# Reading a minibinder interface on a DUF6314 protein

The surface covered by this 69-residue minibinder consists mostly of β-strands, where aliphatic and aromatic side chains lie among charged ones. It belongs to the target, a DUF6314 domain-containing protein from Cellulomonas. The binder meets it mainly through its second helix and the loop that follows. All structures here are computer models, and the binding outcomes are predicted from them rather than measured.

Target sequence: MLLDRFAGGWSVDRAVVDTRAGADGHLSGTARFEPTGDGSLAYVESGVLTFGGHVSPAGRRLLLRGAGGRSVDVLFGDGRFFYRFDLVDDRWTGEHPCAEDIYTMTGRFLDADRFEEIWHALGPSKDYRLTTTYRRSAS

Starting binder sequence: MEVEIYFNPGGKPSVFTKEEVEKASKILIEKAKTPKQKRQVKKIIALLEYAKIQDVELKKDVLKLTLND

A model of the two together, with the target as the first chain:
Amino acid sequence: MLLDRFAGGWSVDRAVVDTRAGADGHLSGTARFEPTGDGSLAYVESGVLTFGGHVSPAGRRLLLRGAGGRSVDVLFGDGRFFYRFDLVDDRWTGEHPCAEDIYTMTGRFLDADRFEEIWHALGPSKDYRLTTTYRRSAS
Amino acid sequence: MEVEIYFNPGGKPSVFTKEEVEKASKILIEKAKTPKQKRQVKKIIALLEYAKIQDVELKKDVLKLTLND
């Protein structure tokens, strides 16, 4: 299935760089993509975030749902739409327009046990990047 | 100087709406007086924007900050 490559547990290393604020951040933790029984995956991330001089336990919940063909919808934990991406071979791309800003993401599988995603948020008052590396862990 | 910012006290996964982030940002900007405090506030506002956009839940109901002279 389209989403099977994501399933299971992963370590997470995310770098957050905000050039407008002169700030950087880092999240280190774990994530899991768990089947929900209807072909979708529930994504749960948990870790420690350091950003802007602040250190906090942090997490998030997303839902990945096939949207026909090679397309995947990503929803927030409350069901609101977040973004859609198209998975072609080992790569995916997506876009999330929000007011005057545009959020783009690219992802790729490096091999069966590793993938990365890069987000770029660009607008009149913001310019930040997220680089996330996932490494498959023992389930 | 101590500043407190309260987030979703009911335990919901989202941190803030756009309006709440803007309101909190205005308070922080008004409180910061020294250049060091202003740099601290700028970084904290970036955290709030990151959390808002990525639906990141900070596992605290309140963020308590000390703005250094």

Each trial is compared with the working design, the best variant so far. Target residues are always labelled as such; all others are the binder's.

## Trial 1

Is E57T predicted to make the binder less effective at binding the target?

Prediction: No, about equally effective, so E57 stays. This loop position forms a backbone-to-backbone hydrogen bond with target G59. Threonine preserves it, probably because the bond needs no side-chain atoms.

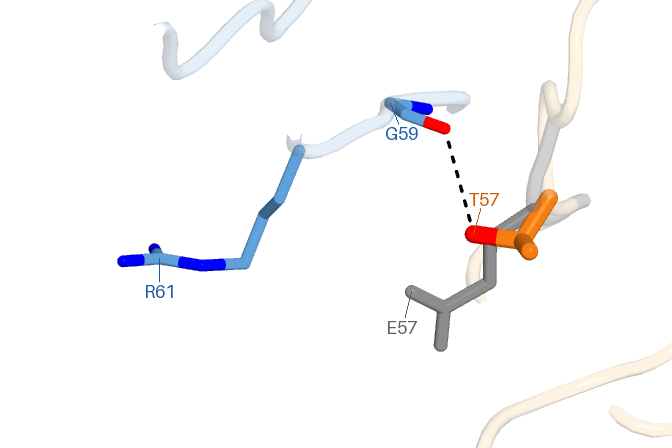
E57T near target G59 and R61, with the old side chain gray, the new one orange and target residues blue. Throughout, dashed lines are the polar contacts of just the one model drawn; the description keeps to bonds found in a majority of the models.

## Trial 2

Relative to the working design, would Q54V with V56D be expected to raise or lower binding?

Prediction: Lower it sharply, most likely. In the second helix, Q54 hydrogen-bonds to target R60 through backbone and side chain and rests against target L130. Loop residue V56 only grazes the target. The variant cannot be placed reliably, and neither substitution can be blamed alone.

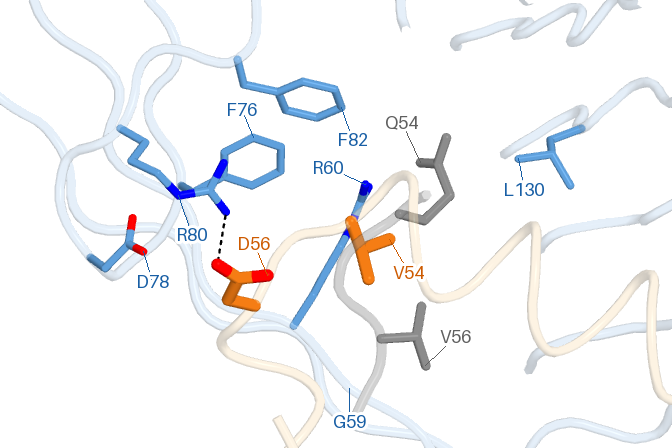
Q54V and V56D with target G59, R60, F76 and L130.

## Trial 3

What does A46P do to the modelled strength of the complex?

Prediction: Weakens it. A46 sits in the second helix against target D18 and F51. The variant has no dependable bound model, but proline lacks a backbone amide hydrogen and plausibly disrupts the helix.

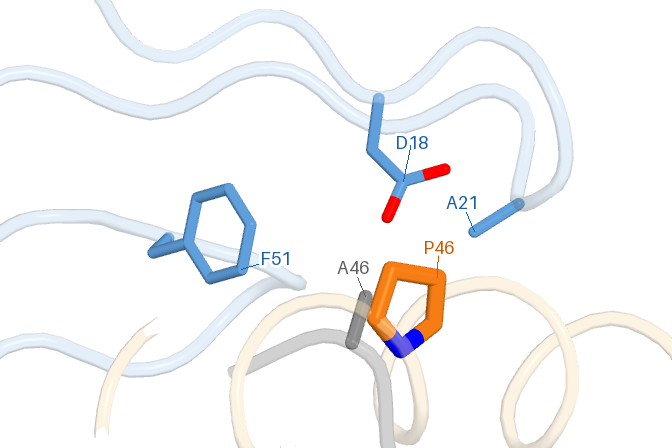
A46P overlaid on the working design's pose, beside target D18, A21 and F51.

## Trial 4

Which better describes the K60T variant: a stronger predicted binder than the working design, or a weaker one?

Prediction: Neither; it binds about equivalently, and K60 stays. The loop lysine touches target P57, whereas threonine only skims target S56, suggesting that the lysine's contact contributes little.

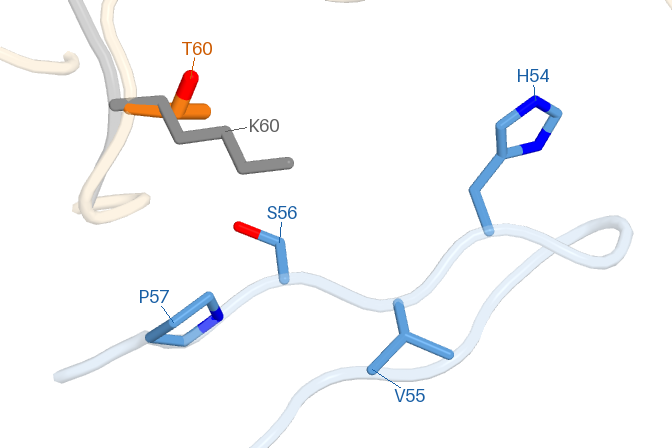
K60T alongside target H54, V55, S56 and P57.

## Trial 5

Is Q54L expected to render the binder less effective?

Prediction: Yes, less effective. Leucine resembles glutamine in size but lacks its polar amide, which may suit the spot between target R60 and L130. Leucine's own contacts are uncertain here.

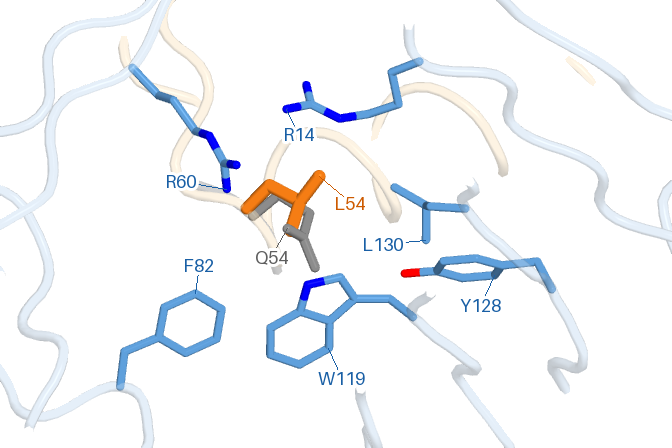
Q54L among target R60, F82, W119 and L130.

## Trial 6

Would Y50E be expected to raise or lower binding to the target?

Prediction: Lower it, most likely. From the second helix, Y50 covers target V16, L49 and L130 and hydrogen-bonds to target R14. No trustworthy placement emerges for the variant, but a smaller, charged side chain seems ill suited to that hydrophobic patch.

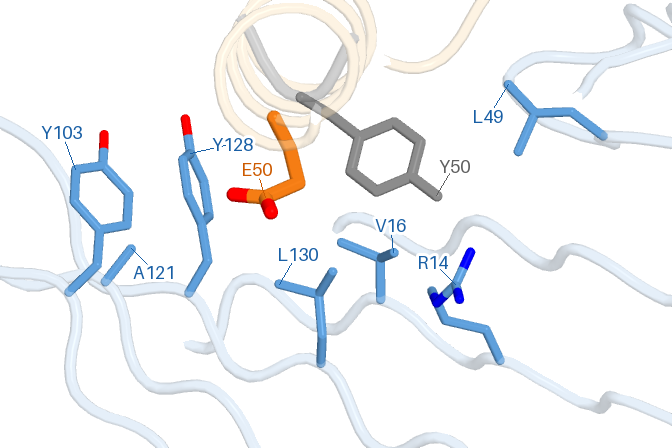
Y50E with target R14, V16, L49 and L130.

## Trial 7

What do D55P and K59R together do to the computed strength of the complex?

Prediction: They weaken it. In the loop, D55 touches target F76 and forms a salt bridge with target R80. K59 lies along target P57 and A58, making a backbone hydrogen bond to the former. The new contacts are unresolved, and the substitutions' effects cannot be separated.

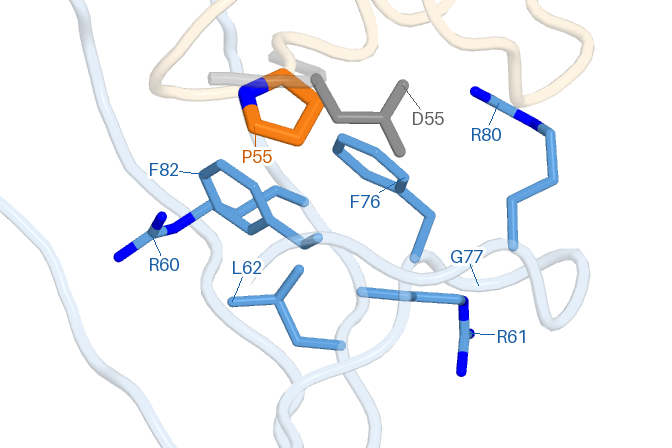
D55P near target R60, F76 and R80.

## Trial 8

Is the L47M variant better described as a stronger or a weaker predicted binder than the working design?

Prediction: A stronger binder, and L47M is carried forward. Leucine at this helix position contacts target L49, F51 and H54; methionine keeps only target F51 in this model. Its flexible, unbranched chain may fit more comfortably, but the contacts do not explain the gain.

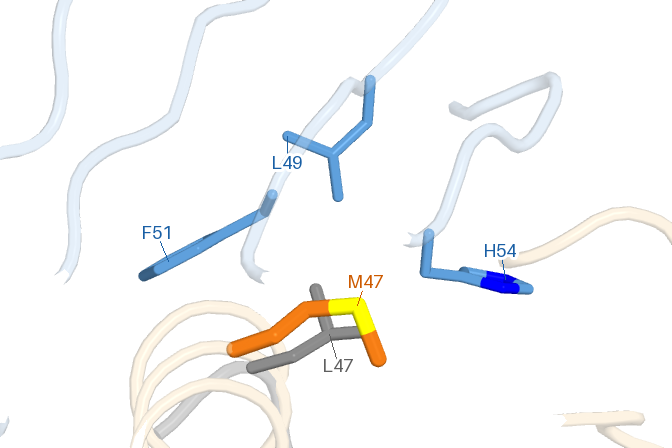
L47M beside target L49, F51 and H54.

## Trial 9

Does Q54D make the binder less effective in the models?

Prediction: Yes, far less effective, with no reliable bound arrangement. Aspartate might seem a natural partner for target R60, but it is shorter than glutamine and may bring a charge too near the hydrophobic target L130.

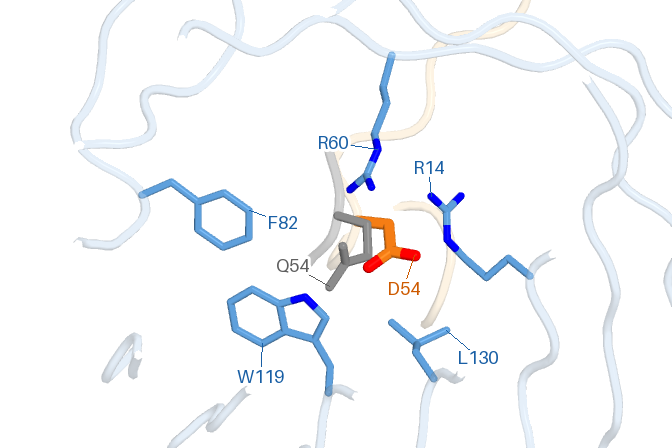
Q54D with target R60, F82, W119 and L130.

## Trial 10

Compared with the working design, should K59I be expected to raise or lower binding?

Prediction: Lower it greatly, most likely. K59 lies against target P57, and the variant's position on the target is uncertain. A β-branched residue may distort the loop, though that modest contact does not explain so large a loss.

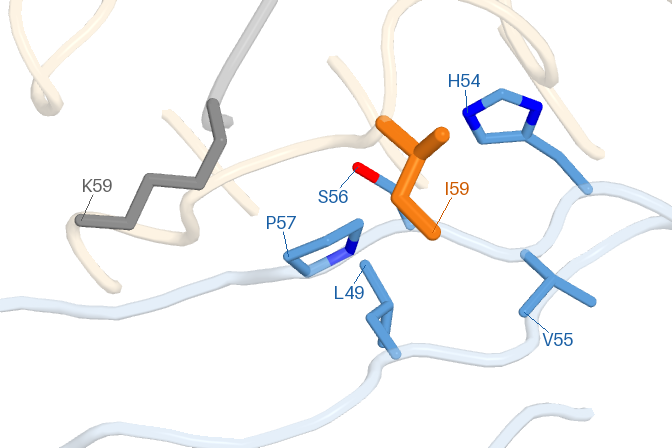
K59I overlaid on the working design's pose, near target H54, S56 and P57.

## Trial 11

With M47 in place, what does Q54L do to the predicted strength of the complex?

Prediction: Weakens it again. Leucine maintains the contact with target L130 but loses the hydrogen bonding to target R60, while E49 gains a contact with target Y128. Hydrophobic packing alone apparently cannot replace glutamine's fit.

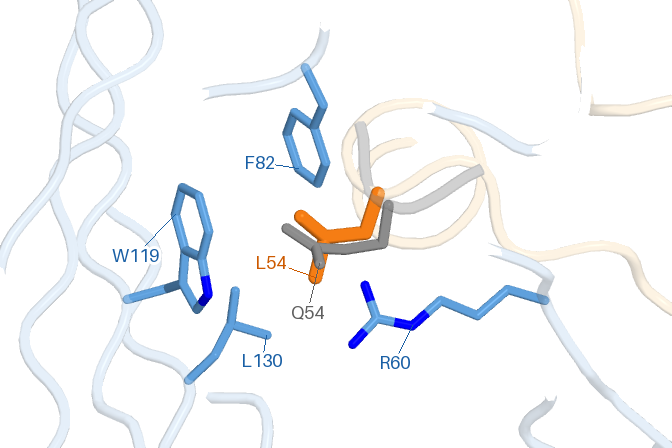
Q54L beside target R60, F82, W119 and L130.

## Trial 12

Which better describes the D55P variant: a stronger modelled binder or a weaker one?

Prediction: A much weaker one. D55 touches target F76, and with proline no convincing complex emerges. Its ring may restrict the backbone just where the helix gives way to the loop.

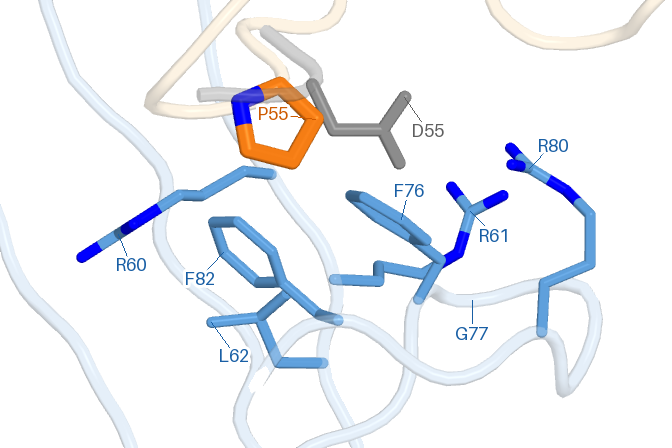
D55P with target F76, G77 and R80.

## Trial 13

Are K42E and E49R together predicted to render the binder less effective?

Prediction: No, about equally effective, and neither is kept. These charge reversals in the second helix loosen position 42's contact with target A21 and remove E49's salt bridge to target K126. Those interactions appear dispensable here, although opposing effects could cancel.

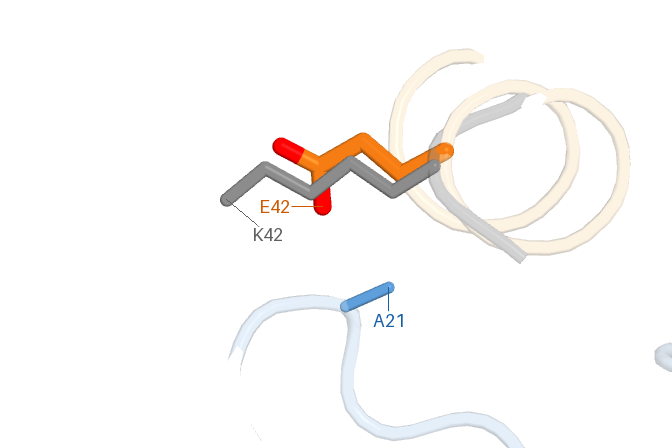
K42E next to target A21.

## Trial 14

Relative to the working design, would I53D be expected to raise or lower binding?

Prediction: Raise it greatly, most likely, and I53D joins the working design. Near the helix end, isoleucine simply leans on target Y103 and Y128. Aspartate hydrogen-bonds to these tyrosines and forms a salt bridge with target K126, suggesting that their hydroxyls and the nearby positive charge suit a carboxylate. Among other shifts, Y50 reaches target Y128 and D55 regains its salt bridge with target R80.

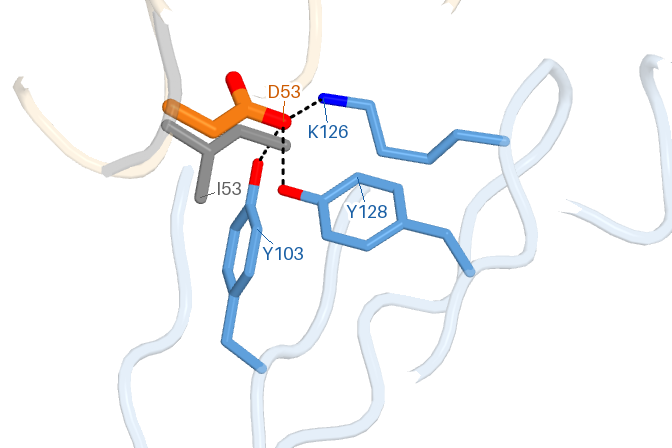
I53D among target Y103, K126 and Y128.

## Trial 15

What does D53V do to the modelled strength of the complex?

Prediction: Weakens it severely. Valine still touches target Y103 but forfeits the tyrosine hydrogen bonds and the salt bridge to target K126. Like isoleucine, it seems to lack the polar chemistry this site favors.

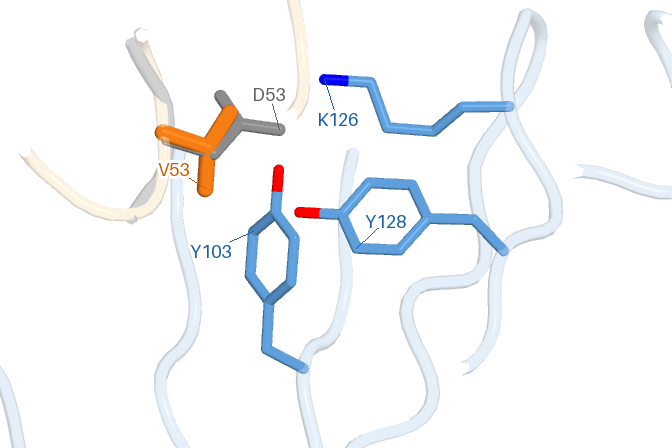
D53V among target Y103, K126 and Y128.

## Trial 16

Is the variant with D55G and L65V a stronger predicted binder than the working design, or a weaker one?

Prediction: A stronger binder, and both are carried forward. Glycine gives up the salt bridge to target R80 and a hydrogen bond to target G77, and only brushes target F76. In the second strand, L65 grazes target H54, while valine makes no lasting contact. Side-chain hydrogen bonds from Y50 to target R14 and Q54 to target R60 also disappear. These losses do not explain the gain; glycine may relax the loop, but neither substitution is tested alone.

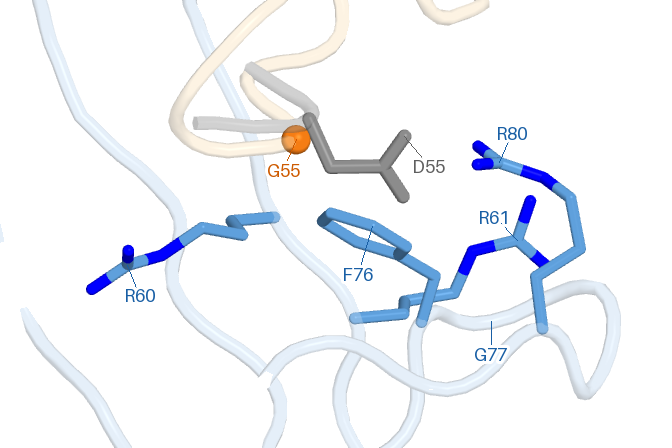
D55G near target R60, F76, G77 and R80.

## Trial 17

Are I44M and Q54A together expected to make the binder less effective?

Prediction: Yes, far less effective. Helix position 44 touches target H54 with either residue. Alanine retains the backbone hydrogen bond to target R60 but loses glutamine's packing against target W119 and L130. That loss is a plausible cause, though I44M may contribute.

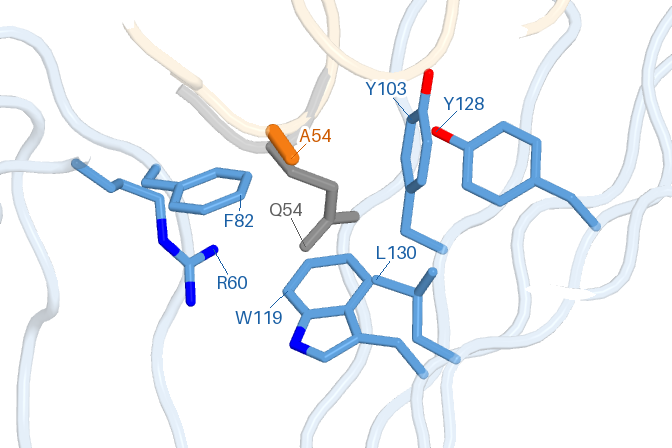
Q54A with target R60, W119 and L130.

## Trial 18

Would Y50K be expected to raise or lower binding relative to the working design?

Prediction: Lower it steeply, most likely. Lysine still reaches target V16 and Y128 and adds a salt bridge to target D18, but loses target L49, F51 and L130. The charge pair apparently cannot make up for the ring's broad hydrophobic contact.

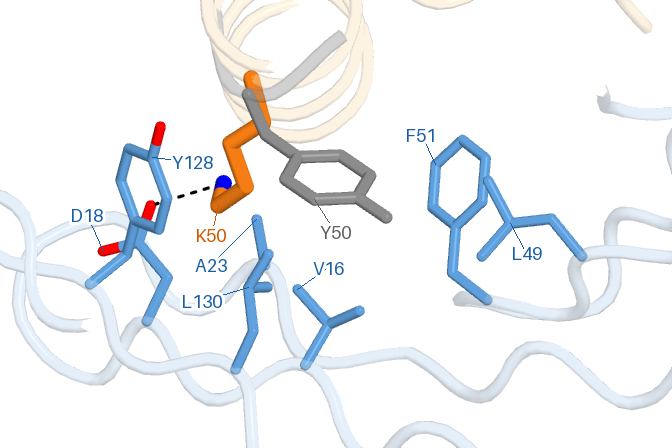
Y50K amid target V16, D18, L49, F51, Y128 and L130.

## Trial 19

What do Y50E and L63F together do to the computed strength of the complex?

Prediction: They weaken it. Glutamate keeps contact with target Y128 and L130 but loses target V16, L49 and F51. In the second strand, F63 settles against target H54, which leucine only skims. Since Y50E alone is unfavorable in trial 6, it is the likelier cause.

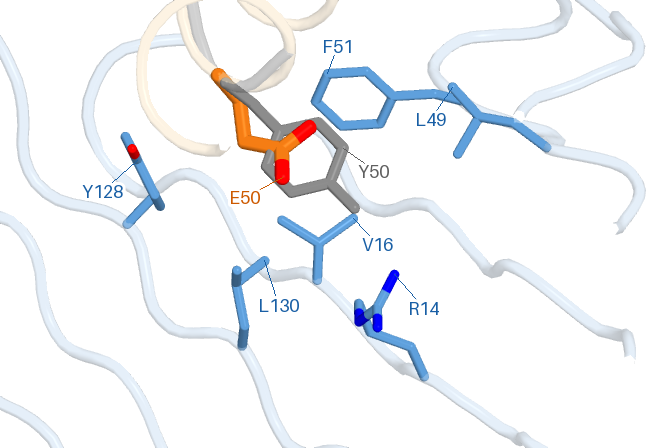
Y50E amid target V16, L49, F51, Y128 and L130.

## What this target wants from a binder

The best design overall comes from trial 16 and carries L47M, I53D, D55G and L65V. It is predicted to bind far better than the starting design, and its interface is modelled with confidence.

Final binder sequence: MEVEIYFNPGGKPSVFTKEEVEKASKILIEKAKTPKQKRQVKKIIAMLEYAKDQGVELKKDVLKVTLND

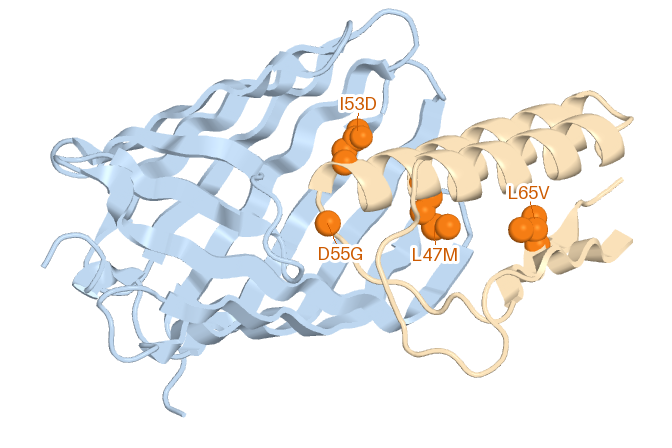
The whole final complex, with the target pale blue, the binder pale orange and side chains that differ from the start shown as orange spheres.

The predictions favor an interface carried by the second helix. They prefer methionine to leucine at position 47, against target L49, F51 and H54, and tyrosine at 50, spread over target V16, L49, F51, Y128 and L130. At 53 they favor aspartate, matched to target Y103, Y128 and K126. At 54, glutamine outranks every alternative tried, with its side chain against target W119 and L130 and its backbone bonded to target R60.

In the loop, they favor keeping K59 beside target P57, and glycine at 55 when accompanied by valine at 65 in the next strand. Positions 57 and 60 each tolerate threonine. They argue against proline at 46 or 55, glutamate or lysine at 50, branched hydrophobic side chains at 53, and isoleucine at 59.